Student: What surface of the target does this minibinder cover?

Tutor: The target is a hydrolase from Pseudomonadota. The binder covers a largely hydrophobic patch running from its strands across a short loop to neighbouring helices. All structures and outcomes here are computed, so they are plausible predictions that no measurement has verified.

Student: The target sequence is: MNTTRPKTIFVDVDDTLVRSVGQTRIPMAAVIAHIRRLHDAGHLLYLWSSGGADYARASAEELGIAHCFQAFLPKPQAYIDDQAVADWRFCRHILPANSGEIE

The starting binder is: QSLFALFFDLADYLAQGDFKKAKETLRKILKASPGKESAIEAGKIAGSYFLEDLAGDPELQKRAEAAINEVIEEFKAQ

Backbone model:
Amino acid sequence: MNTTRPKTIFVDVDDTLVRSVGQTRIPMAAVIAHIRRLHDAGHLLYLWSSGGADYARASAEELGIAHCFQAFLPKPQAYIDDQAVADWRFCRHILPANSGEIE
Amino acid sequence: QSLFALFFDLADYLAQGDFKKAKETLRKILKASPGKESAIEAGKIAGSYFLEDLAGDPELQKRAEAAINEVIEEFKAQ
């Protein structure tokens, strides 16, 4: 049984799930494996990208993890909120190499 | 088999210590990649990432690195 409250987690595509070298897209296999574990643990995952929602969806489909995500979104160019994201009490910035810090 | 599937297999075989299959898989990746120089670069970078994932097992990591380097040098010589 999961002893922690399910979290809402936004996940990036480029330099998080894949890295591009020329025309080759290299999957970040350990991060992807952890995304599957976060989904199986009951967290609500969203995939977003500067490349847009269709790009995020296509990337997740190619990686075999589209089913892990609630939705696919563009990254915002602005957000309207009374607080800066840095001041959000319950939101963490986690580098891909440290993805295992969320369970 | 897609290139993503080959990369996933490579990562798995390296983690299992199955270097015969890991080398076979990397040869397929390099052959399927466009352009010889870009294929070598992609193979080196992918190898680097998968080796970082093995940092908790230094003996496995050293052997995985040797297997990767063997295939990269073999491909360069072709």
């Amino acid at each position: 049984m999961n002893t922690t409250r399910p979290k809402t987690i936004f996940v990036d595509v480029d330099d998080t799930l894949v890295r591009s070298v020329g025309q080759t897209r290299i999957p970040m296999a350990a991060v992807i494996a952890h995304i599957r574990r976060l989904h199986d643990a009951g967290h609500l995952l969203y995939l977003w990208s500067s490349g847009g929602a269709d790009y995020a969806r296509a990337s997740a489909e190619e990686l075999g993890i589209a089913h892990c995500f609630q939705a696919f979104l563009p990254k915002p160019q602005a957000y309207i909120d009374d607080q800066a994201v840095a001041d959000w009490r319950f939101c963490r910035h986690i580098l891909p190499a440290n993805s295992g810090e969320i369970e | 088999q897609s290139l993503f599937a080959l990369f996933f297999d490579l990562a798995d075989y390296l983690a299992q210590g199955d270097f015969k299959k890991a080398k076979e898989t990397l040869r397929k990746i390099l052959k399927a990649s466009p352009g010889k120089e870009s294929a070598i670069e992609a193979g080196k970078i992918a190898g680097s990432y998968f080796l970082e994932d093995l940092a908790g097992d230094p003996e496995l990591q050293k052997r995985a690195e040797a297997a990767i380097n063997e295939v990269i040098e073999e491909f360069k010589a072709q």

Give me a call on F4Y/S33N in the binder: keep, cut, or indifferent?

Tutor: Indifferent; predicted binding is flat, so the start remains the current lead. In binder helix 1, F4 rests against target V18, R25, P27, E62 and L63. Tyrosine loses V18 but hydrogen-bonds to R25 and E62, while N33, in a binder loop, bonds to target T24. The new bonds may only repay the cost of shedding water.

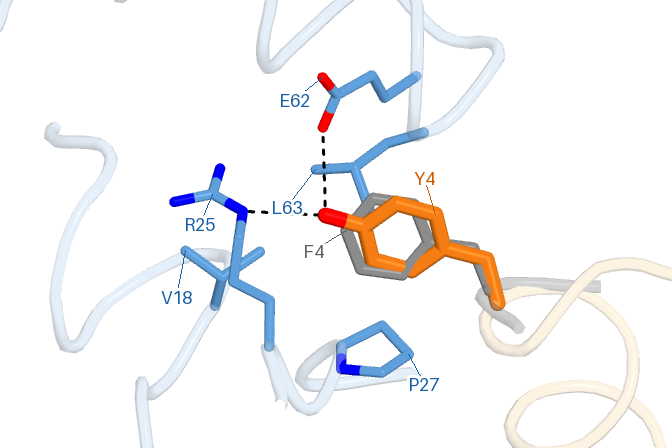
F4Y beside target V18, R25, P27, E62 and L63, with the old side chain gray, the new one orange and target residues blue. The close-ups each come from a single predicted structure, whose polar contacts are dashed; a bond that most other predictions lack is treated as absent in the text.

Student: If we swap in E41N/A46V, does the binder hold on any differently?

Tutor: Yes, it is predicted to lose much of its hold. In binder helix 3, E41 lies against target V21 and A46 against target I26. The variant has no reliable docked position. Valine may crowd I26, but either replacement could be responsible.

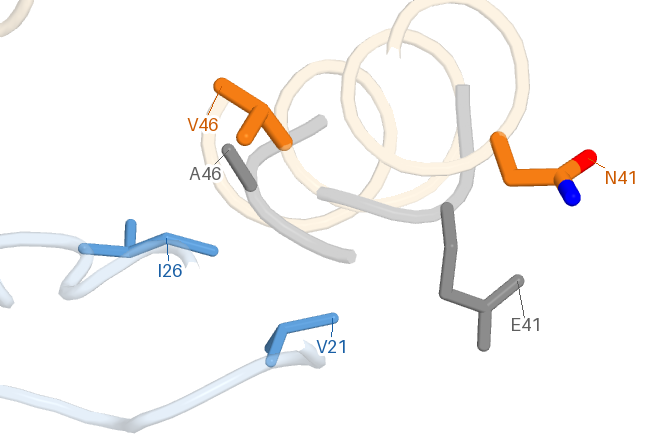
E41N/A46V with target V21 and I26.

Student: What does A46S/F50L do to affinity?

Tutor: It reduces predicted affinity. Binder A46 and F50 sit against target I26 and A29 respectively, whereas serine and leucine only graze them, and several contacts shift elsewhere. Added polarity and a lost ring may loosen this hydrophobic fit.

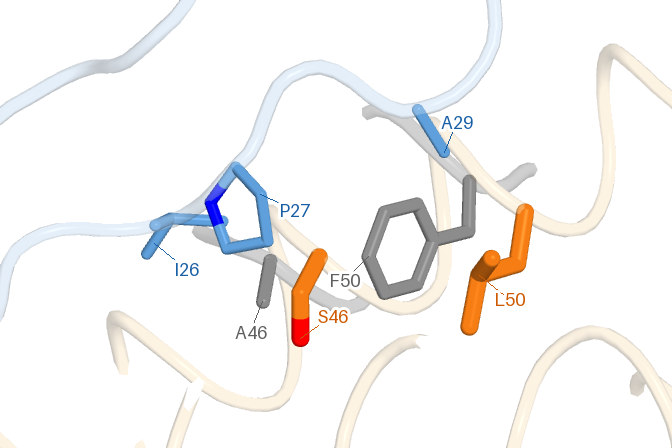
A46S/F50L with target I26, P27 and A29.

Student: Keep, cut, or indifferent on F7E/A46M?

Tutor: Cut; computed binding worsens greatly. Binder F7, in helix 1, covers target T24, I26 and P27, and A46 also meets I26. The variant cannot be placed with confidence. A charge on that patch and extra bulk beside it are both plausible causes.

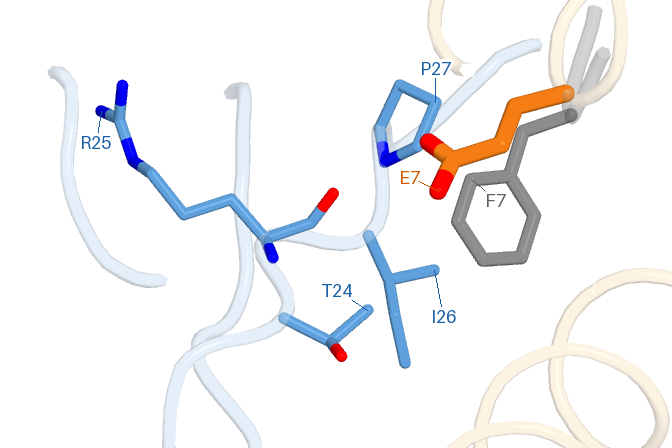
F7E laid onto the earlier design's pose, with target T24, R25, I26 and P27.

Student: Does F4I alone change the binder's hold?

Tutor: Yes, it holds on better in the model and becomes the current lead. Isoleucine keeps target R25, E62 and L63 while giving up V18 and P27. Its compact, branched shape may fit more easily, though the contacts alone don't explain the gain.

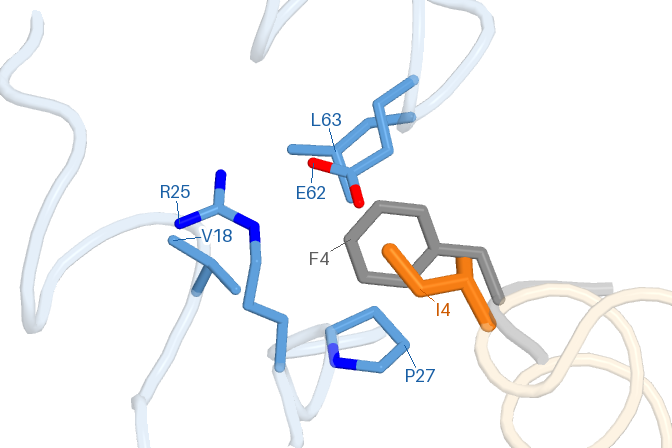
F4I with target V18, R25, P27, E62 and L63.

Student: How does I4L/P34Y affect affinity?

Tutor: Expected affinity falls. Leucine retains target E62 but trades R25 and L63 for P27. In the binder loop, P34 brushes target Q23 and T24, while tyrosine finds no lasting partner. Either the changed branching or the loss of a rigid proline could matter.

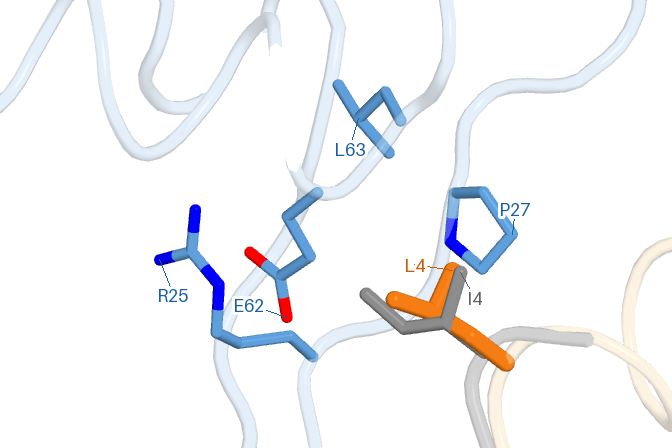
I4L with target R25, P27, E62 and L63.

Student: What is your call on S38F/E41K?

Tutor: Cut; predicted binding worsens. In helix 3, S38 only skims target V21, whereas phenylalanine covers V21, G22 and T24. Binder position 41 still meets V21, but binder A42 loses both V21 and T24, so the ring may displace a useful neighbour.

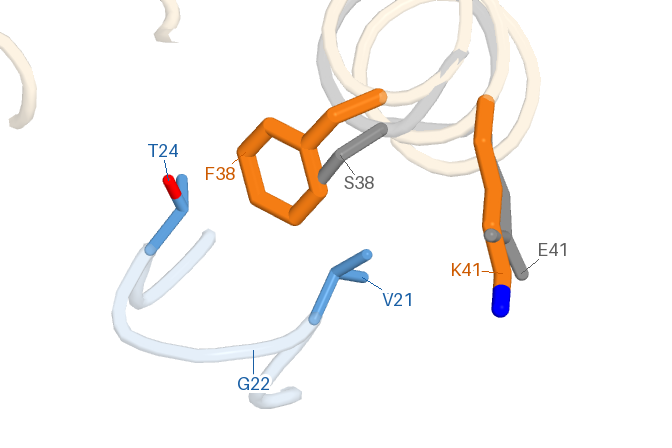
S38F/E41K with target V21, G22 and T24.

Student: With F7V, does the binder grip any differently?

Tutor: Yes, its modelled grip is far weaker. Phenylalanine spans target T24, I26 and P27; with valine, no dependable binding arrangement emerges. Since valine is also hydrophobic, the ring's reach and flat face probably matter.

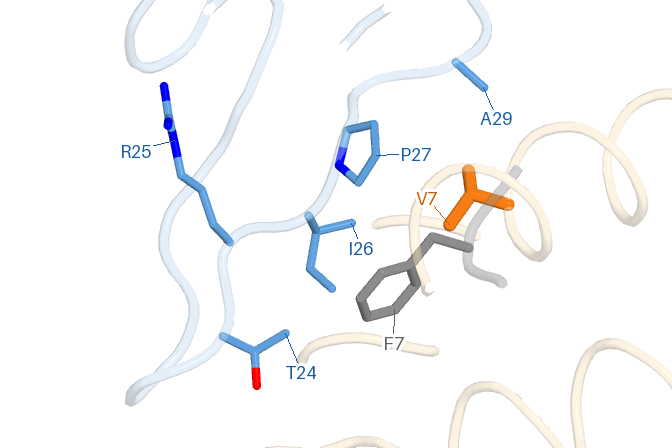
F7V with target T24, I26, P27 and A29.

Student: What happens to affinity with D53F?

Tutor: It drops sharply in the prediction. Aspartate and phenylalanine both touch target A30 from this helix 3 position, so the contacts don't explain the drop. The site may prefer a small or charged side chain.

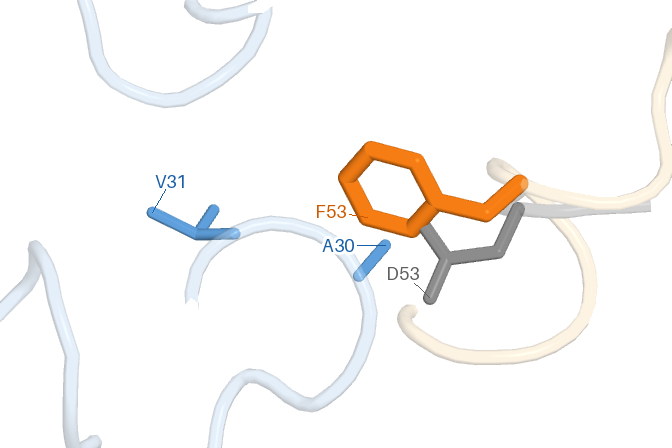
D53F with target A30 and V31.

Student: Would you keep or cut P34Q/E41W?

Tutor: Cut; computed binding worsens. Glutamine loses proline's faint touch on target Q23 and T24, and tryptophan meets target V21 just as glutamate does. The big ring gains no new partner, though the loop replacement could also be at fault.

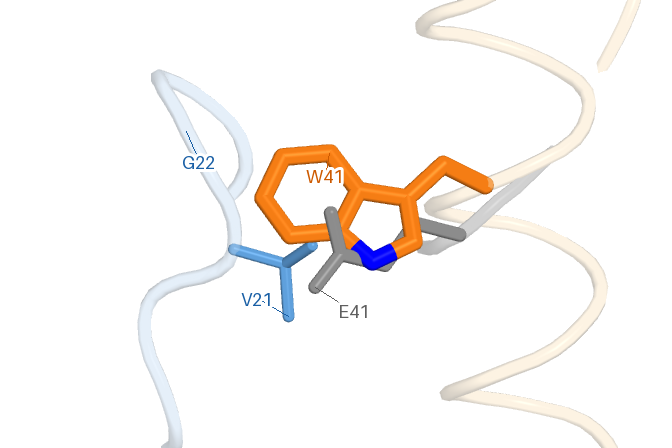
E41W with target V21 and G22.

Student: If we swap in A46V/F50I, does the hold change?

Tutor: Yes, it is expected to weaken greatly. In the current lead, A46 sits on target I26 and F50 lightly touches target P27 and A29. This variant has no trustworthy placement, like the earlier one containing A46V. That suggests little room at position 46, although neither variant isolates it.

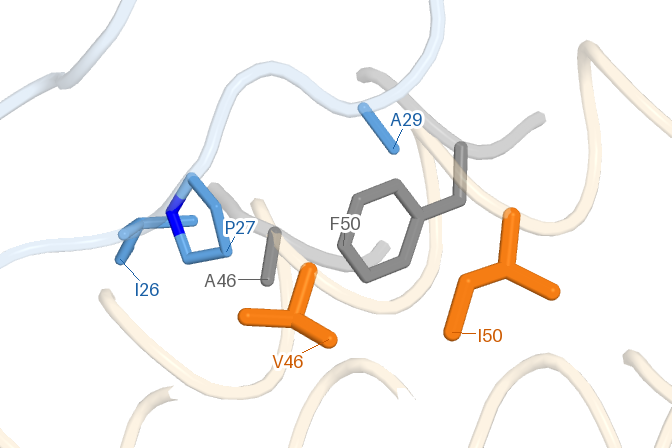
A46V/F50I with target I26, P27 and A29.

Student: What does A11V do to affinity?

Tutor: It reduces predicted affinity severely. In helix 1, A11 only just reaches target A29, and with valine the docking becomes uncertain. A lightly touching alanine may still occupy a space too tight for a branched side chain.

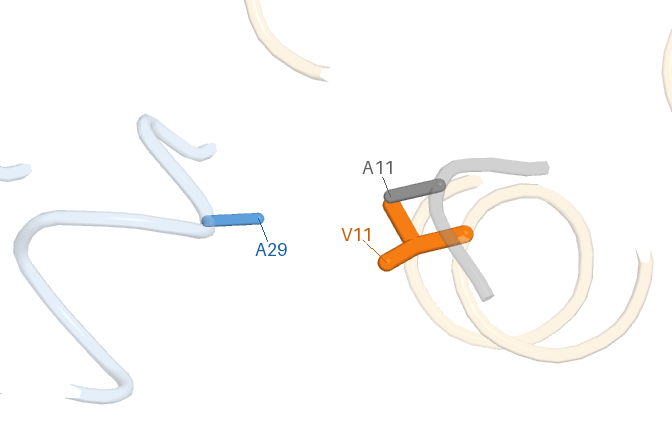
A11V with target A29.

Student: Give me a call on I4S/S33Q.

Tutor: Cut; modelled binding is far worse. Binder I4 leans on target R25, E62 and L63, while serine merely grazes P27 and E62. Binder Q33 gains packing and a hydrogen bond with target T24, but binder A42 loses that residue. The lost packing probably outweighs the new bond.

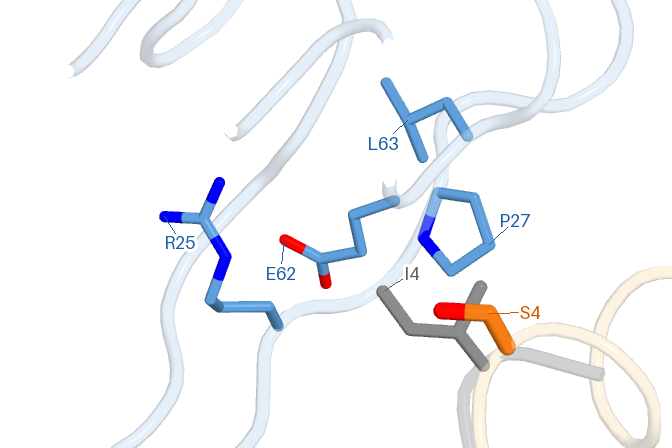
I4S with target R25, P27, E62 and L63.

Student: Does the A42V/I45H variant hold the target any differently?

Tutor: Yes, it is predicted to hold far better, and both replacements join F4I in the current lead. In helix 3, valine keeps alanine's partners, target V21 and T24, while histidine keeps V21 but gives up target I26. Binder Y49 picks up I26 and loses its hydrogen bond to target R19. Valine may fill the space more snugly, but neither replacement can be credited alone.

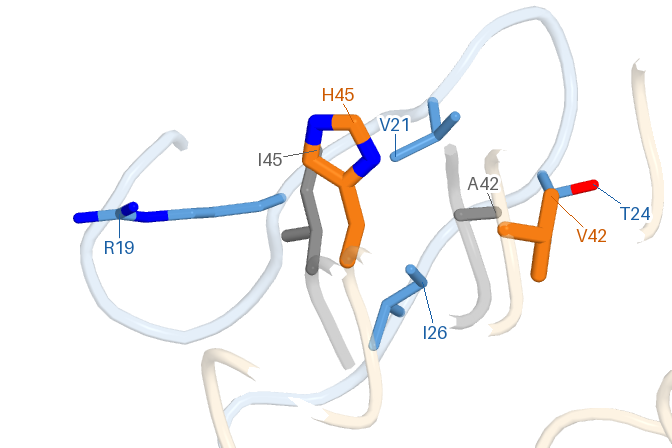
A42V/I45H with target R19, V21, T24 and I26.

Student: Where does I4R/Y49E take affinity?

Tutor: Far lower, by the prediction. Binder I4 now rests on target P27 and E62; arginine instead hydrogen-bonds to the E62 backbone. In helix 3, Y49 covers target R19, I26 and M28, whereas glutamate forms a salt bridge with R19, keeps M28 and loses I26. These polar links seem a poor exchange for the packing.

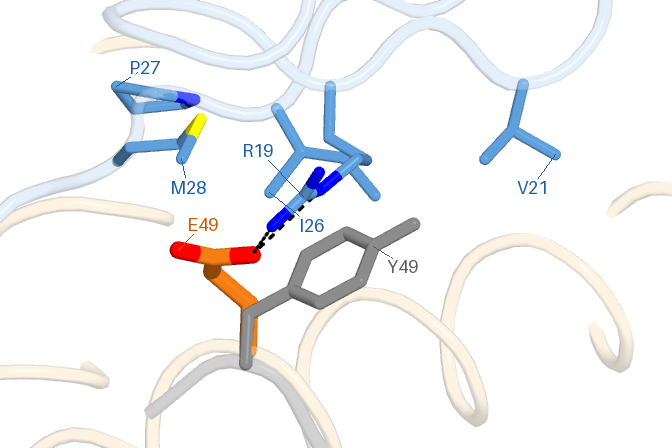
Y49E with target R19, I26 and M28.

Student: Keep, cut, or indifferent on I4H/H45W?

Tutor: Cut; computed binding worsens greatly. Binder H4 retains target P27 and E62, adding hydrogen bonds to E62 and to the backbones of R25 and E62. Binder position 45 meets target V21 either way. The contacts don't account for the decline; buried polarity or tryptophan's bulk might.

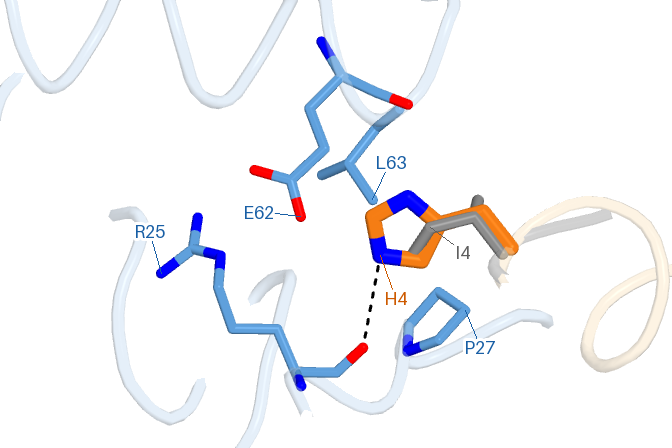
I4H with target R25, P27, E62 and L63.

Student: If we swap in S33I/F50Y, is the hold any different?

Tutor: Yes, it holds on better in the model and becomes the current lead. Binder F50 only brushes target I26, P27 and A29, while tyrosine settles against A29 and hydrogen-bonds to the P27 backbone. Binder position 33 goes from no stable contact to grazing target T24, and binder V42 gains I26. The hydroxyl may anchor the ring, though its effect isn't isolated.

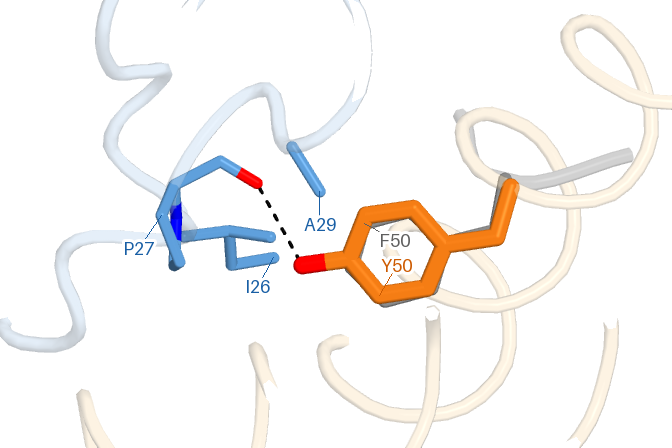
F50Y with target I26, P27 and A29.

Student: What does F8A/A55E do to affinity?

Tutor: It lowers expected affinity. In helix 1, F8 covers target P27, A29 and I32, all of which alanine loses, although binder I4 regains target L63. Binder loop position 55 has no consistent target contact before or after, so the missing ring is the likelier cause.

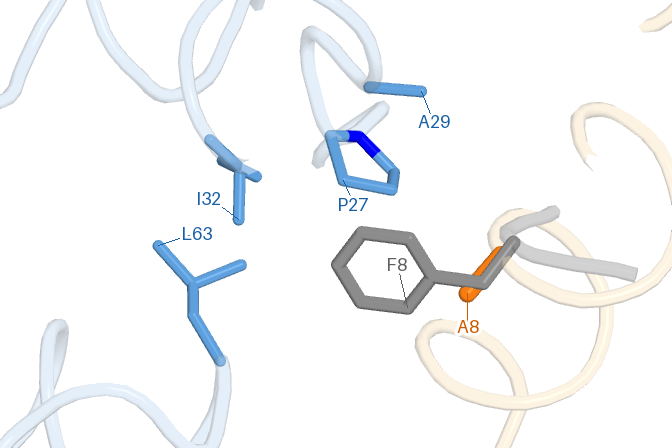
F8A with target P27, A29, I32 and L63.

Student: Which design comes out best overall?

Tutor: The one carrying F4I/S33I/A42V/I45H/F50Y, predicted to bind far better than the start, with a confidently modelled interface. Its sequence is: QSLIALFFDLADYLAQGDFKKAKETLRKILKAIPGKESAIEVGKHAGSYYLEDLAGDPELQKRAEAAINEVIEEFKAQ

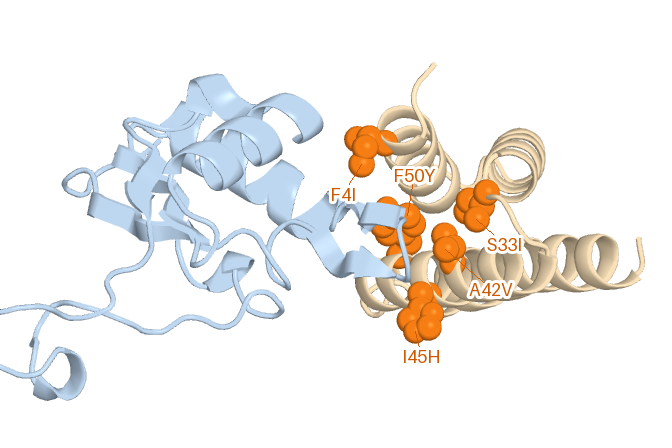
The whole final complex, with the target pale blue, the binder pale orange and side chains that differ from the start as orange spheres.

Student: So what does this target want from a binder?

Tutor: The predictions favor close packing along target V21, T24, I26, P27 and A29, supplied by two binder helices. In helix 1, they favor isoleucine at position 4, beside target P27 and E62, and aromatic rings at 7 and 8, which share P27. Position 11 does better as alanine than as valine.

In helix 3, they favor V42 and H45 together over target V21, a small alanine at 46 against target I26, and Y49 across target R19, I26 and M28. Binder Y50, favored together with I33, adds a hydrogen bond to the target backbone while packing beside it. Aspartate is preferred to phenylalanine at binder position 53.

They argue against shrinking the binder's interface rings, enlarging its alanines at 11 and 46, or trading packing for hydrogen bonds and salt bridges. The evidence is clearest at binder positions 4, 7, 11 and 53, where single replacements isolate the effect; the other preferences are inferred from pairs.